Client: The target is the Hpt domain-containing protein from Victivallis vadensis: MKSAILDHLRENFEITGDNAVMVLDTYCQTLERHVRELGAAINDEDILKIRAVTHSMMGCSSNVGAISILKRAGEINQAAHRRDLSAARRSYALLCEEVRNLD

The starting antibody Fv, with its heavy chain (HC) and light chain (LC) each numbered sequentially, is: VH: QVQLVESGGGLIQPGGSLRLSCAVSGFGGEIRAMTWVRQAPGKGLEWVSVILKSGSTSYADSVVGRFTISRDNSKNTLYLQMNSLRAEDTAVYYCASSPPSSAGSYPLSYWGQGTLVTVSS VL: DIQMTQSPSTLSASVGDRVTITCRASQSIEELLAWYQQKPGKAPKLLIYDASKLQSGVPSRFSGSGSGTEFTLTISSLQPDDFATYYCQQTYDSSRITFGQGTKVDIK

Backbone model:
């Protein structure tokens, strides 16, 4: 996924080299924070917080071309709009697995 | 079977501090989402603070920076530390429980009896 | 914050009357509204949650309806035990809880 993000930054924003690495590192730090916040919100069954955090994740992930994270955040966001916490938990587990495999 | 029992209220001068406690029993041990709600004499209900299962906290604008909600899961006890007390903080303080719902709604199903805090010279 | 406005502030009614209390939210809260009953010197008691769902142990003469911004609590046939103050509360935002100002139901 990191190489796809670097390609997206180069192709769509002409961001390369040390600047691209900085953007990628910032995105990864933001993603880690969002994943923690989302886990706490799911544990609290806090529908509004789940919707807010996943909305932010979708925006950040779209900007850097993190398509698999964008998809999972969208699934969790839609589950929260339906108030389907079981679906949200399942998609969150898949999101956490993808984040671990990110490196 | 669920019981919530507040304590720690009393008479205090403006600028003083008090710590309220809420003892919880009947939940099978673990404290769930917990809320403080207050009611000034002859007035309506006013939310004060909440602590959620994760430990996330929120405060009403009227108390933020002065009040701190906390819990001790080993004692099944909720606390409200109240600093820089003002006359307008005079109220009966209730603790209330918000058991989780599948819809992410937190209706206050269980209430304690309340403890009176009077802030007066 | 989501402002909750109740009407009327007070009403007088007789045993057997149908009583309706209205609650308006300053923005859509979907169906996420609770109703409470409070008697003098006592803690509030949950009656209705999620706009229309009756809490366990609450008599069936109590009902709730509404969604979005407009909600009602109805007592189909008022009983002596029902003279109290009633509060609505939005449960939409669990981090910024707000109550209506209350409706007192007095004996006529």
């Amino acid at each position: 996924m990191k190489s796809a993000i670097l390609d997206h930054l180069r192709e769509n924003f002409e961001i390369t080299g040390d600047n691209a690495v900085m953007v990628l590192d910032t995105y990864c730090q933001t993603l880690e924070r969002h994943v923690r916040e989302l886990g706490a919100a799911i544990n609290d069954e806090d529908i509004l917080k789940i919707r807010a955090v996943t909305h932010s994740m979708m925006g950040c992930s779209s900007n850097v071309g993190a398509i698999s994270i964008l998809k999972r955040a969208g699934e969790i966001n839609q589950a929260a709009h339906r108030r389907d916490l079981s679906a949200a938990r399942r998609s969150y587990a898949l999101l956490c697995e993808e984040v671990r495999n990110l490196d | 079977q669920v019981q919530l029992v507040e304590s720690g209220g009393g008479l205090i001068q403006p600028g003083g501090s008090l710590r309220l406690s809420c003892a919880v029993s009947g939940f099978g041990g673990e404290i769930r989402a917990m809320t403080w709600v207050r009611q000034a004499p002859g007035k309506g209900l006013e939310w004060v603070s909440v602590i959620l299962k994760s430990g996330s906290t929120s405060y009403a604008d009227s108390v933020v920076g002065r009040f701190t909600i906390s819990r001790d899961n080993s004692k099944n006890t909720l606390y409200l530390q109240m600093n820089s007390l003002r006359a307008e903080d005079t109220a009966v303080y209730y603790c209330a429980s918000s058991p989780p719902s599948s819809a992410g709604s937190y209706p206050l199903s269980y209430w304690g009896q309340g403890t009176l805090v009077t802030v007066s010279s | 914050d989501i402002q909750m406005t109740q009407s009327p502030s007070t009403l007088s009614a007789s045993v057997g009357d149908r009583v309706t209390i209205t609650c308006r939210a300053s923005q859509s809260i979907e169906e996420l509204l609770a109703w409470y009953q409070q008697k003098p010197g006592k803690a509030p008691k949950l009656l209705i949650y999620d706009a229309s769902k009756l809490q366990s142990g609450v008599p069936s003469r109590f009902s709730g309806s509404g969604s979005g911004t407009e909600f009602t609590l109805t007592i189909s046939s008022l009983q002596p035990d029902d003279f109290a103050t009633y509060y609505c509360q939005q449960t939409y935002d669990s981090s910024r809880i707000t109550f209506g100002q209350g409706t007192k139901v007095d004996i006529k």

Consultant: All structures and binding outcomes here come from computation, not measurement.

Client: HC Leu52 rests against the target's Asp44, while HC Lys53 touches Asn43 and makes a backbone hydrogen bond to Asp44. Can the HC Leu52→Val + HC Lys53→Tyr variant out-bind the starting design?

Consultant: No, it is predicted to fall short. No reliable bound arrangement emerges, so neither mutation can be singled out. The start remains the working design.

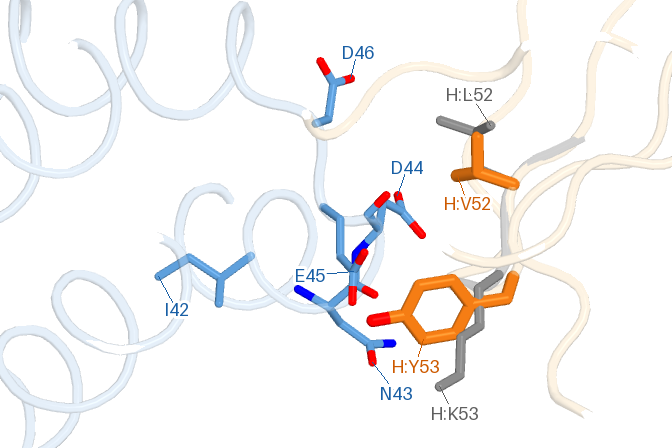
HC Leu52→Val + HC Lys53→Tyr overlaid on the starting pose near target Asn43 and Asp44, with old side chains gray, new ones orange and target residues blue. Throughout, dashed lines are the polar contacts of just the one model drawn; only those that persist from model to model count as bonds in the text.

Client: LC Ser95, in CDR-L3, has no consistent contact with the target. Does LC Ser95→Arg weaken or strengthen binding?

Consultant: It strengthens predicted binding. The arginine forms salt bridges with the target's Asp44 and Asp46, and HC Tyr106 gains a hydrogen bond to the backbone of target Glu45. A long, positive side chain apparently reaches an acidic patch that serine cannot. This becomes the working design.

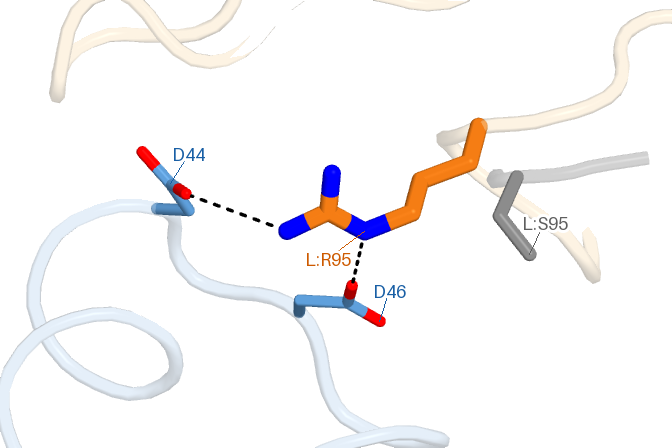
LC Ser95→Arg with target Asp44 and Asp46.

Client: HC Ala103 makes a backbone hydrogen bond to the target's Arg83, and LC Leu32 lies against the same residue. Can HC Ala103→Leu + LC Leu32→Arg be regarded as beneficial?

Consultant: No, it is computed to be detrimental. HC Leu103 only grazes Arg83, without the hydrogen bond, and LC Arg32 presses a positive charge against it. Both repulsion and the lost bond could contribute, and the pair is dropped.

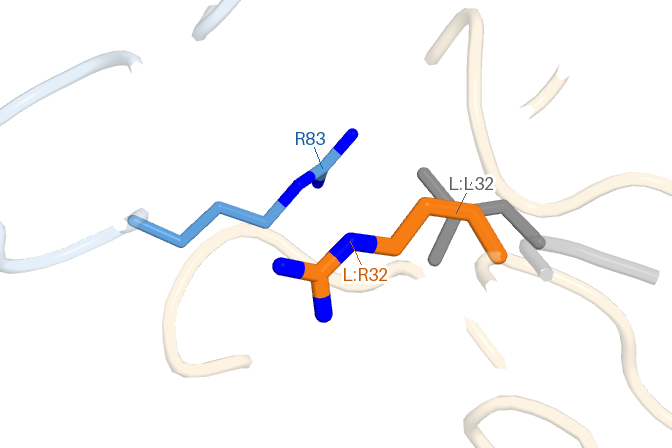
LC Leu32→Arg with target Arg83.

Client: HC Lys53 has its backbone bond to target Asp44, and HC Ser101 brushes target Glu45 and Leu85. What happens to binding with HC Lys53→His + HC Ser101→Ile?

Consultant: It probably deteriorates, by the prediction. Histidine keeps the backbone bond, but isoleucine finds no lasting partner. HC Arg32 gains a salt bridge to target Glu45, while HC Tyr106 loses its bond to that residue's backbone. The exchange seems not to pay, so the working design stays.

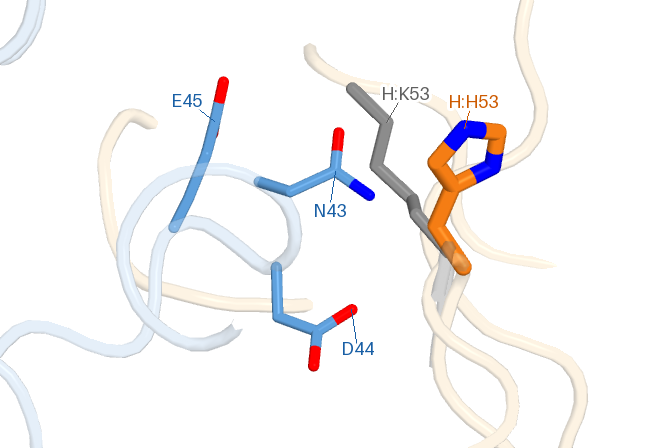
HC Lys53→His with target Asn43, Asp44 and Glu45.

Client: HC Ser54 hydrogen-bonds to target Asp44 through both backbone and side chain, and HC Gly104 skims target Ile47 and Arg83. With HC Ser54→Thr + HC Gly104→Tyr, does the binder become less sticky?

Consultant: Yes, far less sticky in the model, which yields no dependable complex. Both mutations add bulk close to the target, so crowding is plausible at either site. Neither is kept.

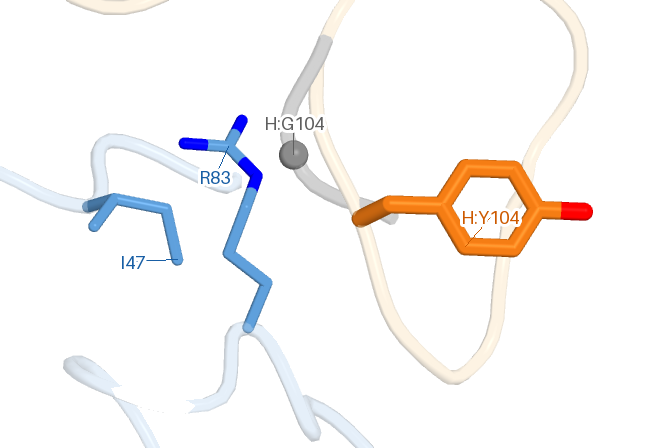
HC Gly104→Tyr with target Ile47 and Arg83.

Client: Take those two serines again, HC Ser54 bonded to target Asp44 and HC Ser101 lightly touching Glu45 and Leu85. Can HC Ser54→Asn + HC Ser101→Arg out-bind the working design?

Consultant: No, it is expected to fall far short, again without a trustworthy pose. Asparagine can form hydrogen bonds, but its greater length may spoil the geometry serine provides. The large arginine could equally be responsible, and both are set aside.

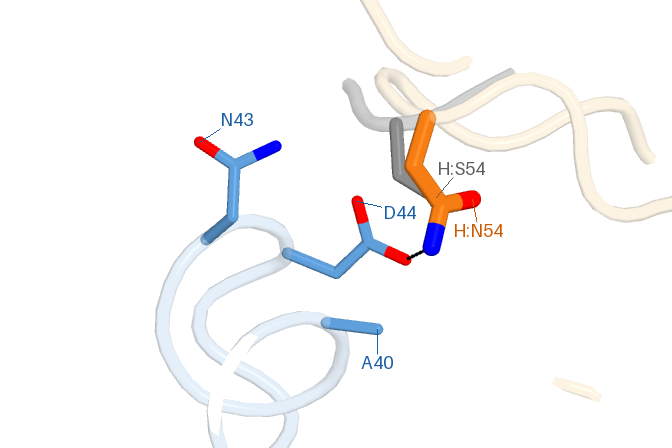
HC Ser54→Asn with target Ala40, Asn43 and Asp44.

Client: LC Leu32 sits against target Arg83, and LC Asp93 against target Leu48. Does LC Leu32→Trp + LC Asp93→Met weaken or strengthen binding?

Consultant: It weakens modelled binding. Tryptophan reaches the target's Ile47 as well as Arg83, but methionine does not hold on to Leu48. Arg83 also swaps salt-bridge partners, from LC Glu30 to LC Asp50. The big ring may disturb the arrangement around that arginine, or the lost Leu48 contact may matter more. The working design stands.

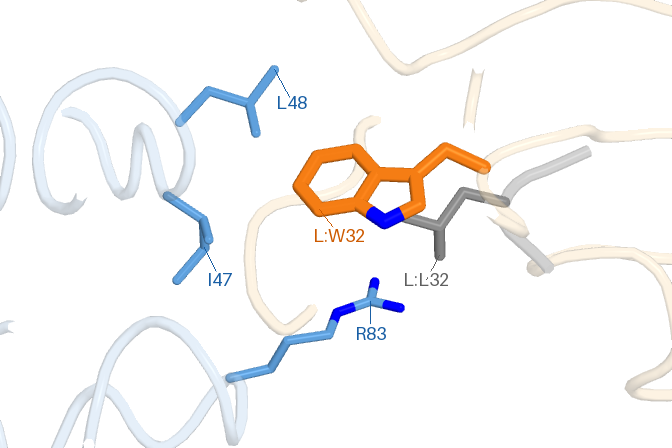
LC Leu32→Trp with target Ile47, Leu48 and Arg83.

Client: In CDR-H2, HC Leu52 packs against target Asp44 and HC Ser54 hydrogen-bonds to it. Can HC Leu52→Arg + HC Ser54→Gln be regarded as beneficial?

Consultant: No, it is predicted to be highly detrimental and is discarded. No convincing pose appears, even though arginine might seem a natural partner for aspartate. Threonine, asparagine and glutamine at HC 54 have now all accompanied large losses. That suggests a snug site suited to serine, although each came with a second mutation.

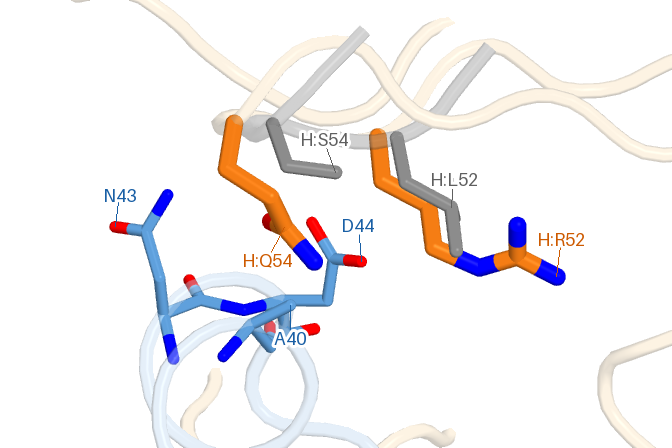
HC Leu52→Arg + HC Ser54→Gln overlaid on the working design's pose near target Ala40, Asn43 and Asp44.

Client: HC Gly104, in CDR-H3, has only glancing contact with target Ile47 and Arg83. What happens with HC Gly104→Ser alone?

Consultant: Computed binding probably deteriorates. Serine does settle against Ile47, so the contacts don't explain the loss. The loop may need glycine's backbone freedom or its lack of a side chain, which would also fit the tyrosine result. Glycine stays.

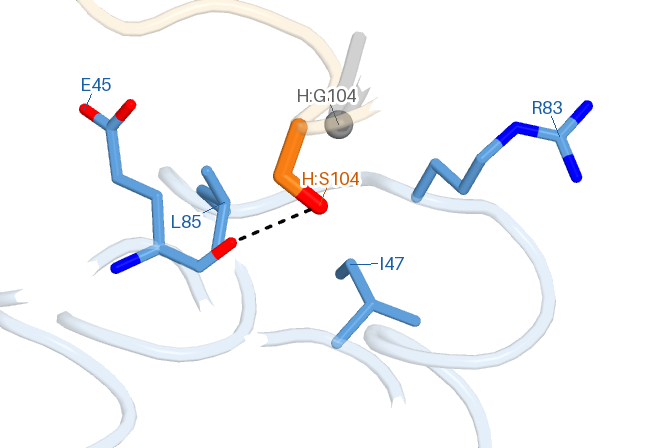
HC Gly104→Ser with target Glu45, Ile47, Arg83 and Leu85.

Client: HC Tyr106 lies against target Glu45 and bonds to its backbone, while LC Arg95 pairs with target Asp44 and Asp46. With HC Tyr106→Phe + LC Arg95→Gly, does the binder become less sticky?

Consultant: Yes, the prediction is less sticky. Phenylalanine, lacking the hydroxyl, only brushes Asp44 and Glu45, and glycine makes no stable contact. HC Arg32 picks up a salt bridge to Glu45 and HC Lys53 touches target Asn43, evidently without compensating. Losing LC Arg95 is a likely cause, since adding it alone helped. The pair is not kept.

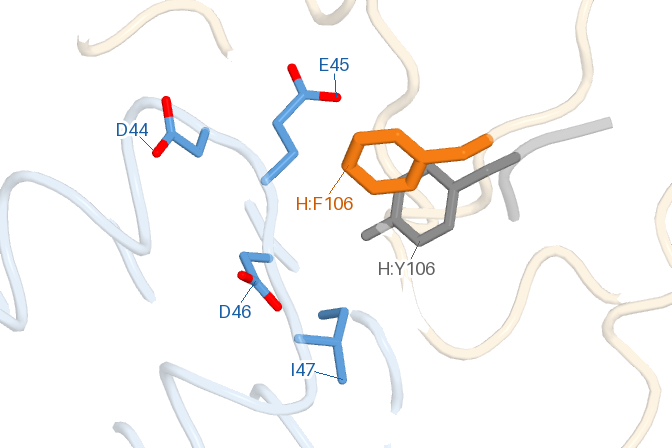
HC Tyr106→Phe with target Asp44, Glu45, Asp46 and Ile47.

Client: HC Lys53 bonds through its backbone to target Asp44, and LC Arg95 bridges to Asp44 and Asp46. Can HC Lys53→Tyr + LC Arg95→His out-bind the working design?

Consultant: No, it falls far short in the model, with no credible bound position. Histidine is shorter than arginine and mostly uncharged, so it is a poor substitute beside two aspartates. Tyrosine at HC 53 has also appeared twice in designs without a reliable pose, though never alone. Both original residues remain.

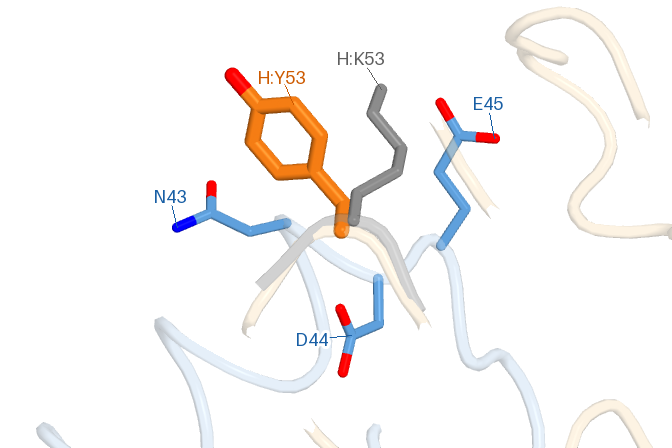
HC Lys53→Tyr with target Asn43, Asp44 and Glu45.

Client: HC Gly104 lightly touches target Ile47 and Arg83, and LC Tyr92 leans on target Leu48. Does HC Gly104→Lys + LC Tyr92→Leu weaken or strengthen binding?

Consultant: It is expected to weaken it. Leucine preserves the Leu48 contact, lysine merely grazes Arg83, and HC Tyr106 loses its bond to the target's Glu45 backbone. This fits a preference for glycine at HC 104, but the missing aromatic ring could count too. Neither mutation is carried forward.

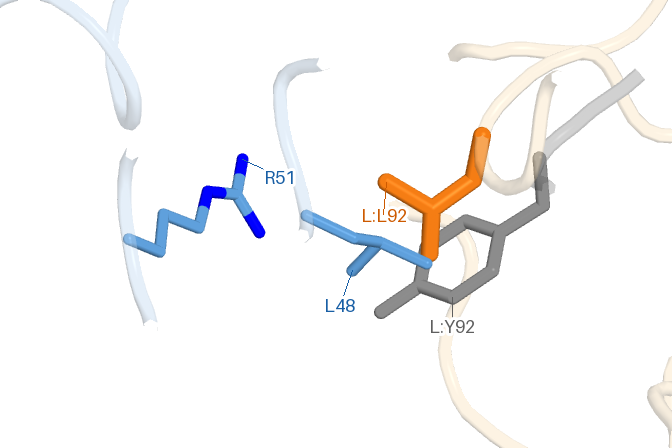
LC Tyr92→Leu with target Leu48 and Arg51.

Client: LC Glu30, in CDR-L1, forms salt bridges with the target's Arg51 and Arg83. Can LC Glu30→Trp be regarded as beneficial?

Consultant: No, it is detrimental to predicted binding. Both salt bridges vanish, and the ring makes only faint contact with target Arg51 and His81. This basic patch seems to value negative charge over bulk, so glutamate stays.

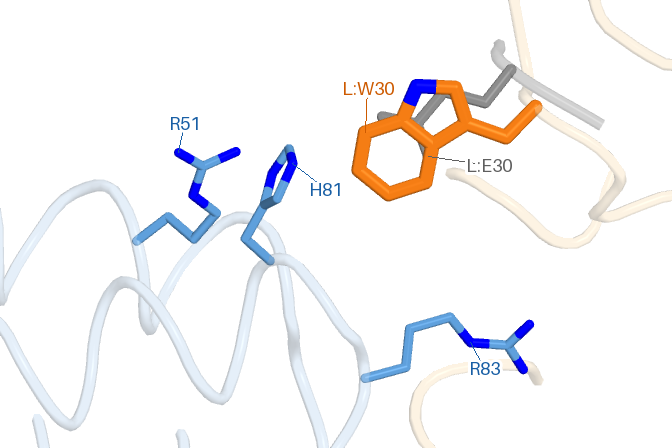
LC Glu30→Trp with target Arg51, His81 and Arg83.

Client: HC Ser102 just reaches target Arg83, and HC Ala103 makes a backbone hydrogen bond to it. What happens with HC Ser102→Asp + HC Ala103→Arg?

Consultant: Binding probably improves, according to the model. HC Asp102 forms a salt bridge with the target's Arg89, hydrogen-bonds to both the side chain and backbone of Ser86, and makes a backbone-to-backbone bond with Leu85. HC Arg103 retains the backbone bond to Arg83, and HC Lys53 gains contact with target Asn43.

Aspartate is well suited to accepting hydrogen bonds near the start of a helix, and this network may outweigh its closeness to the like-charged target Asp84. Since neither mutation appears alone, the gain belongs to the pair, and both enter the working design.

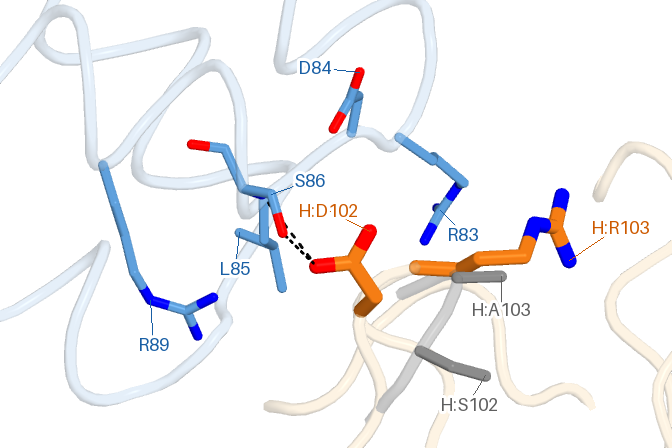
HC Ser102→Asp + HC Ala103→Arg with target Arg83, Asp84, Leu85, Ser86 and Arg89.

Client: HC Leu52 rests on target Asp44, which HC Tyr106 now only skims. With HC Leu52→Phe + HC Tyr106→Ser, does the binder become less sticky?

Consultant: No, it is predicted to become stickier, and both mutations are kept. Phenylalanine still packs against Asp44, serine has no regular target contact, and LC Arg95 loses its bridge to Asp44 while keeping the one to Asp46. These contacts don't account for the gain. Perhaps the ring fits better, or removing tyrosine lets the loops settle.

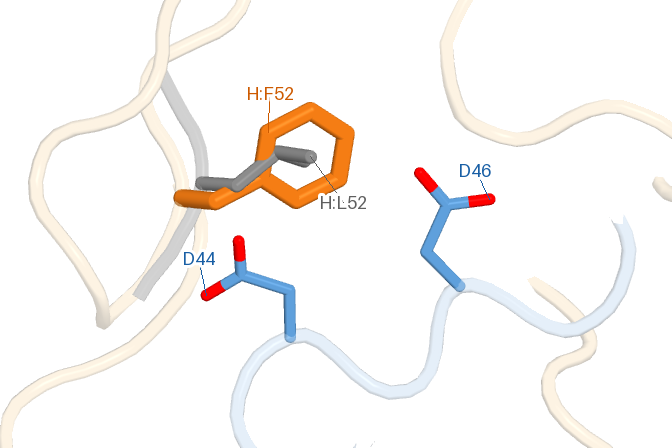
HC Leu52→Phe with target Asp44 and Asp46.

Client: Which design is best overall?

Consultant: That one, combining LC Ser95→Arg + HC Ser102→Asp + HC Ala103→Arg + HC Leu52→Phe + HC Tyr106→Ser. Its interface is confidently modelled, and its predicted binding is far better than the start's.

Its sequence is: VH: QVQLVESGGGLIQPGGSLRLSCAVSGFGGEIRAMTWVRQAPGKGLEWVSVIFKSGSTSYADSVVGRFTISRDNSKNTLYLQMNSLRAEDTAVYYCASSPPSDRGSSPLSYWGQGTLVTVSS VL: DIQMTQSPSTLSASVGDRVTITCRASQSIEELLAWYQQKPGKAPKLLIYDASKLQSGVPSRFSGSGSGTEFTLTISSLQPDDFATYYCQQTYDSRRITFGQGTKVDIK

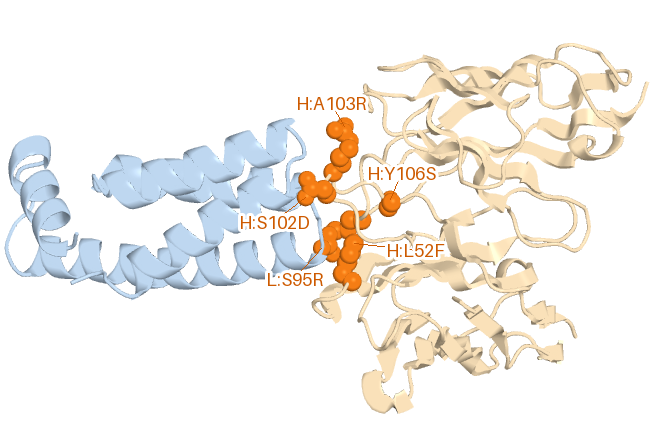
The whole final complex, with the target pale blue, the binder pale orange and side chains that differ from the start as orange spheres.

Client: What does this target want from a binder?

Consultant: The predictions favor matching the charges around two target loops. At the acidic loop, Asp44 to Asp46, they favor a long positive side chain at LC 95 and small, hydrogen-bonding serine at HC 54. The best design supports these with phenylalanine at HC 52, lysine at HC 53 and a backbone bond from HC Ser101 to Glu45.

Around the target's Arg83, they favor acidic side chains: LC Glu30 for Arg83 itself, and HC Asp102, alongside HC Arg103, for Ser86 and Arg89. Arg83 also takes backbone hydrogen bonds from HC Arg103, HC Gly104 and LC Tyr92, and packs against uncharged LC Leu32. LC Tyr92 and LC Asp93 cover target Leu48.

The clearest things to avoid are trading the charge at LC 30 for bulk and adding a side chain at HC 104. On the weaker evidence of paired mutations, the predictions also disfavor enlarging HC Ser54 or HC Ser101, tyrosine at HC 53, arginine or tryptophan at LC 32, and giving up LC Arg95.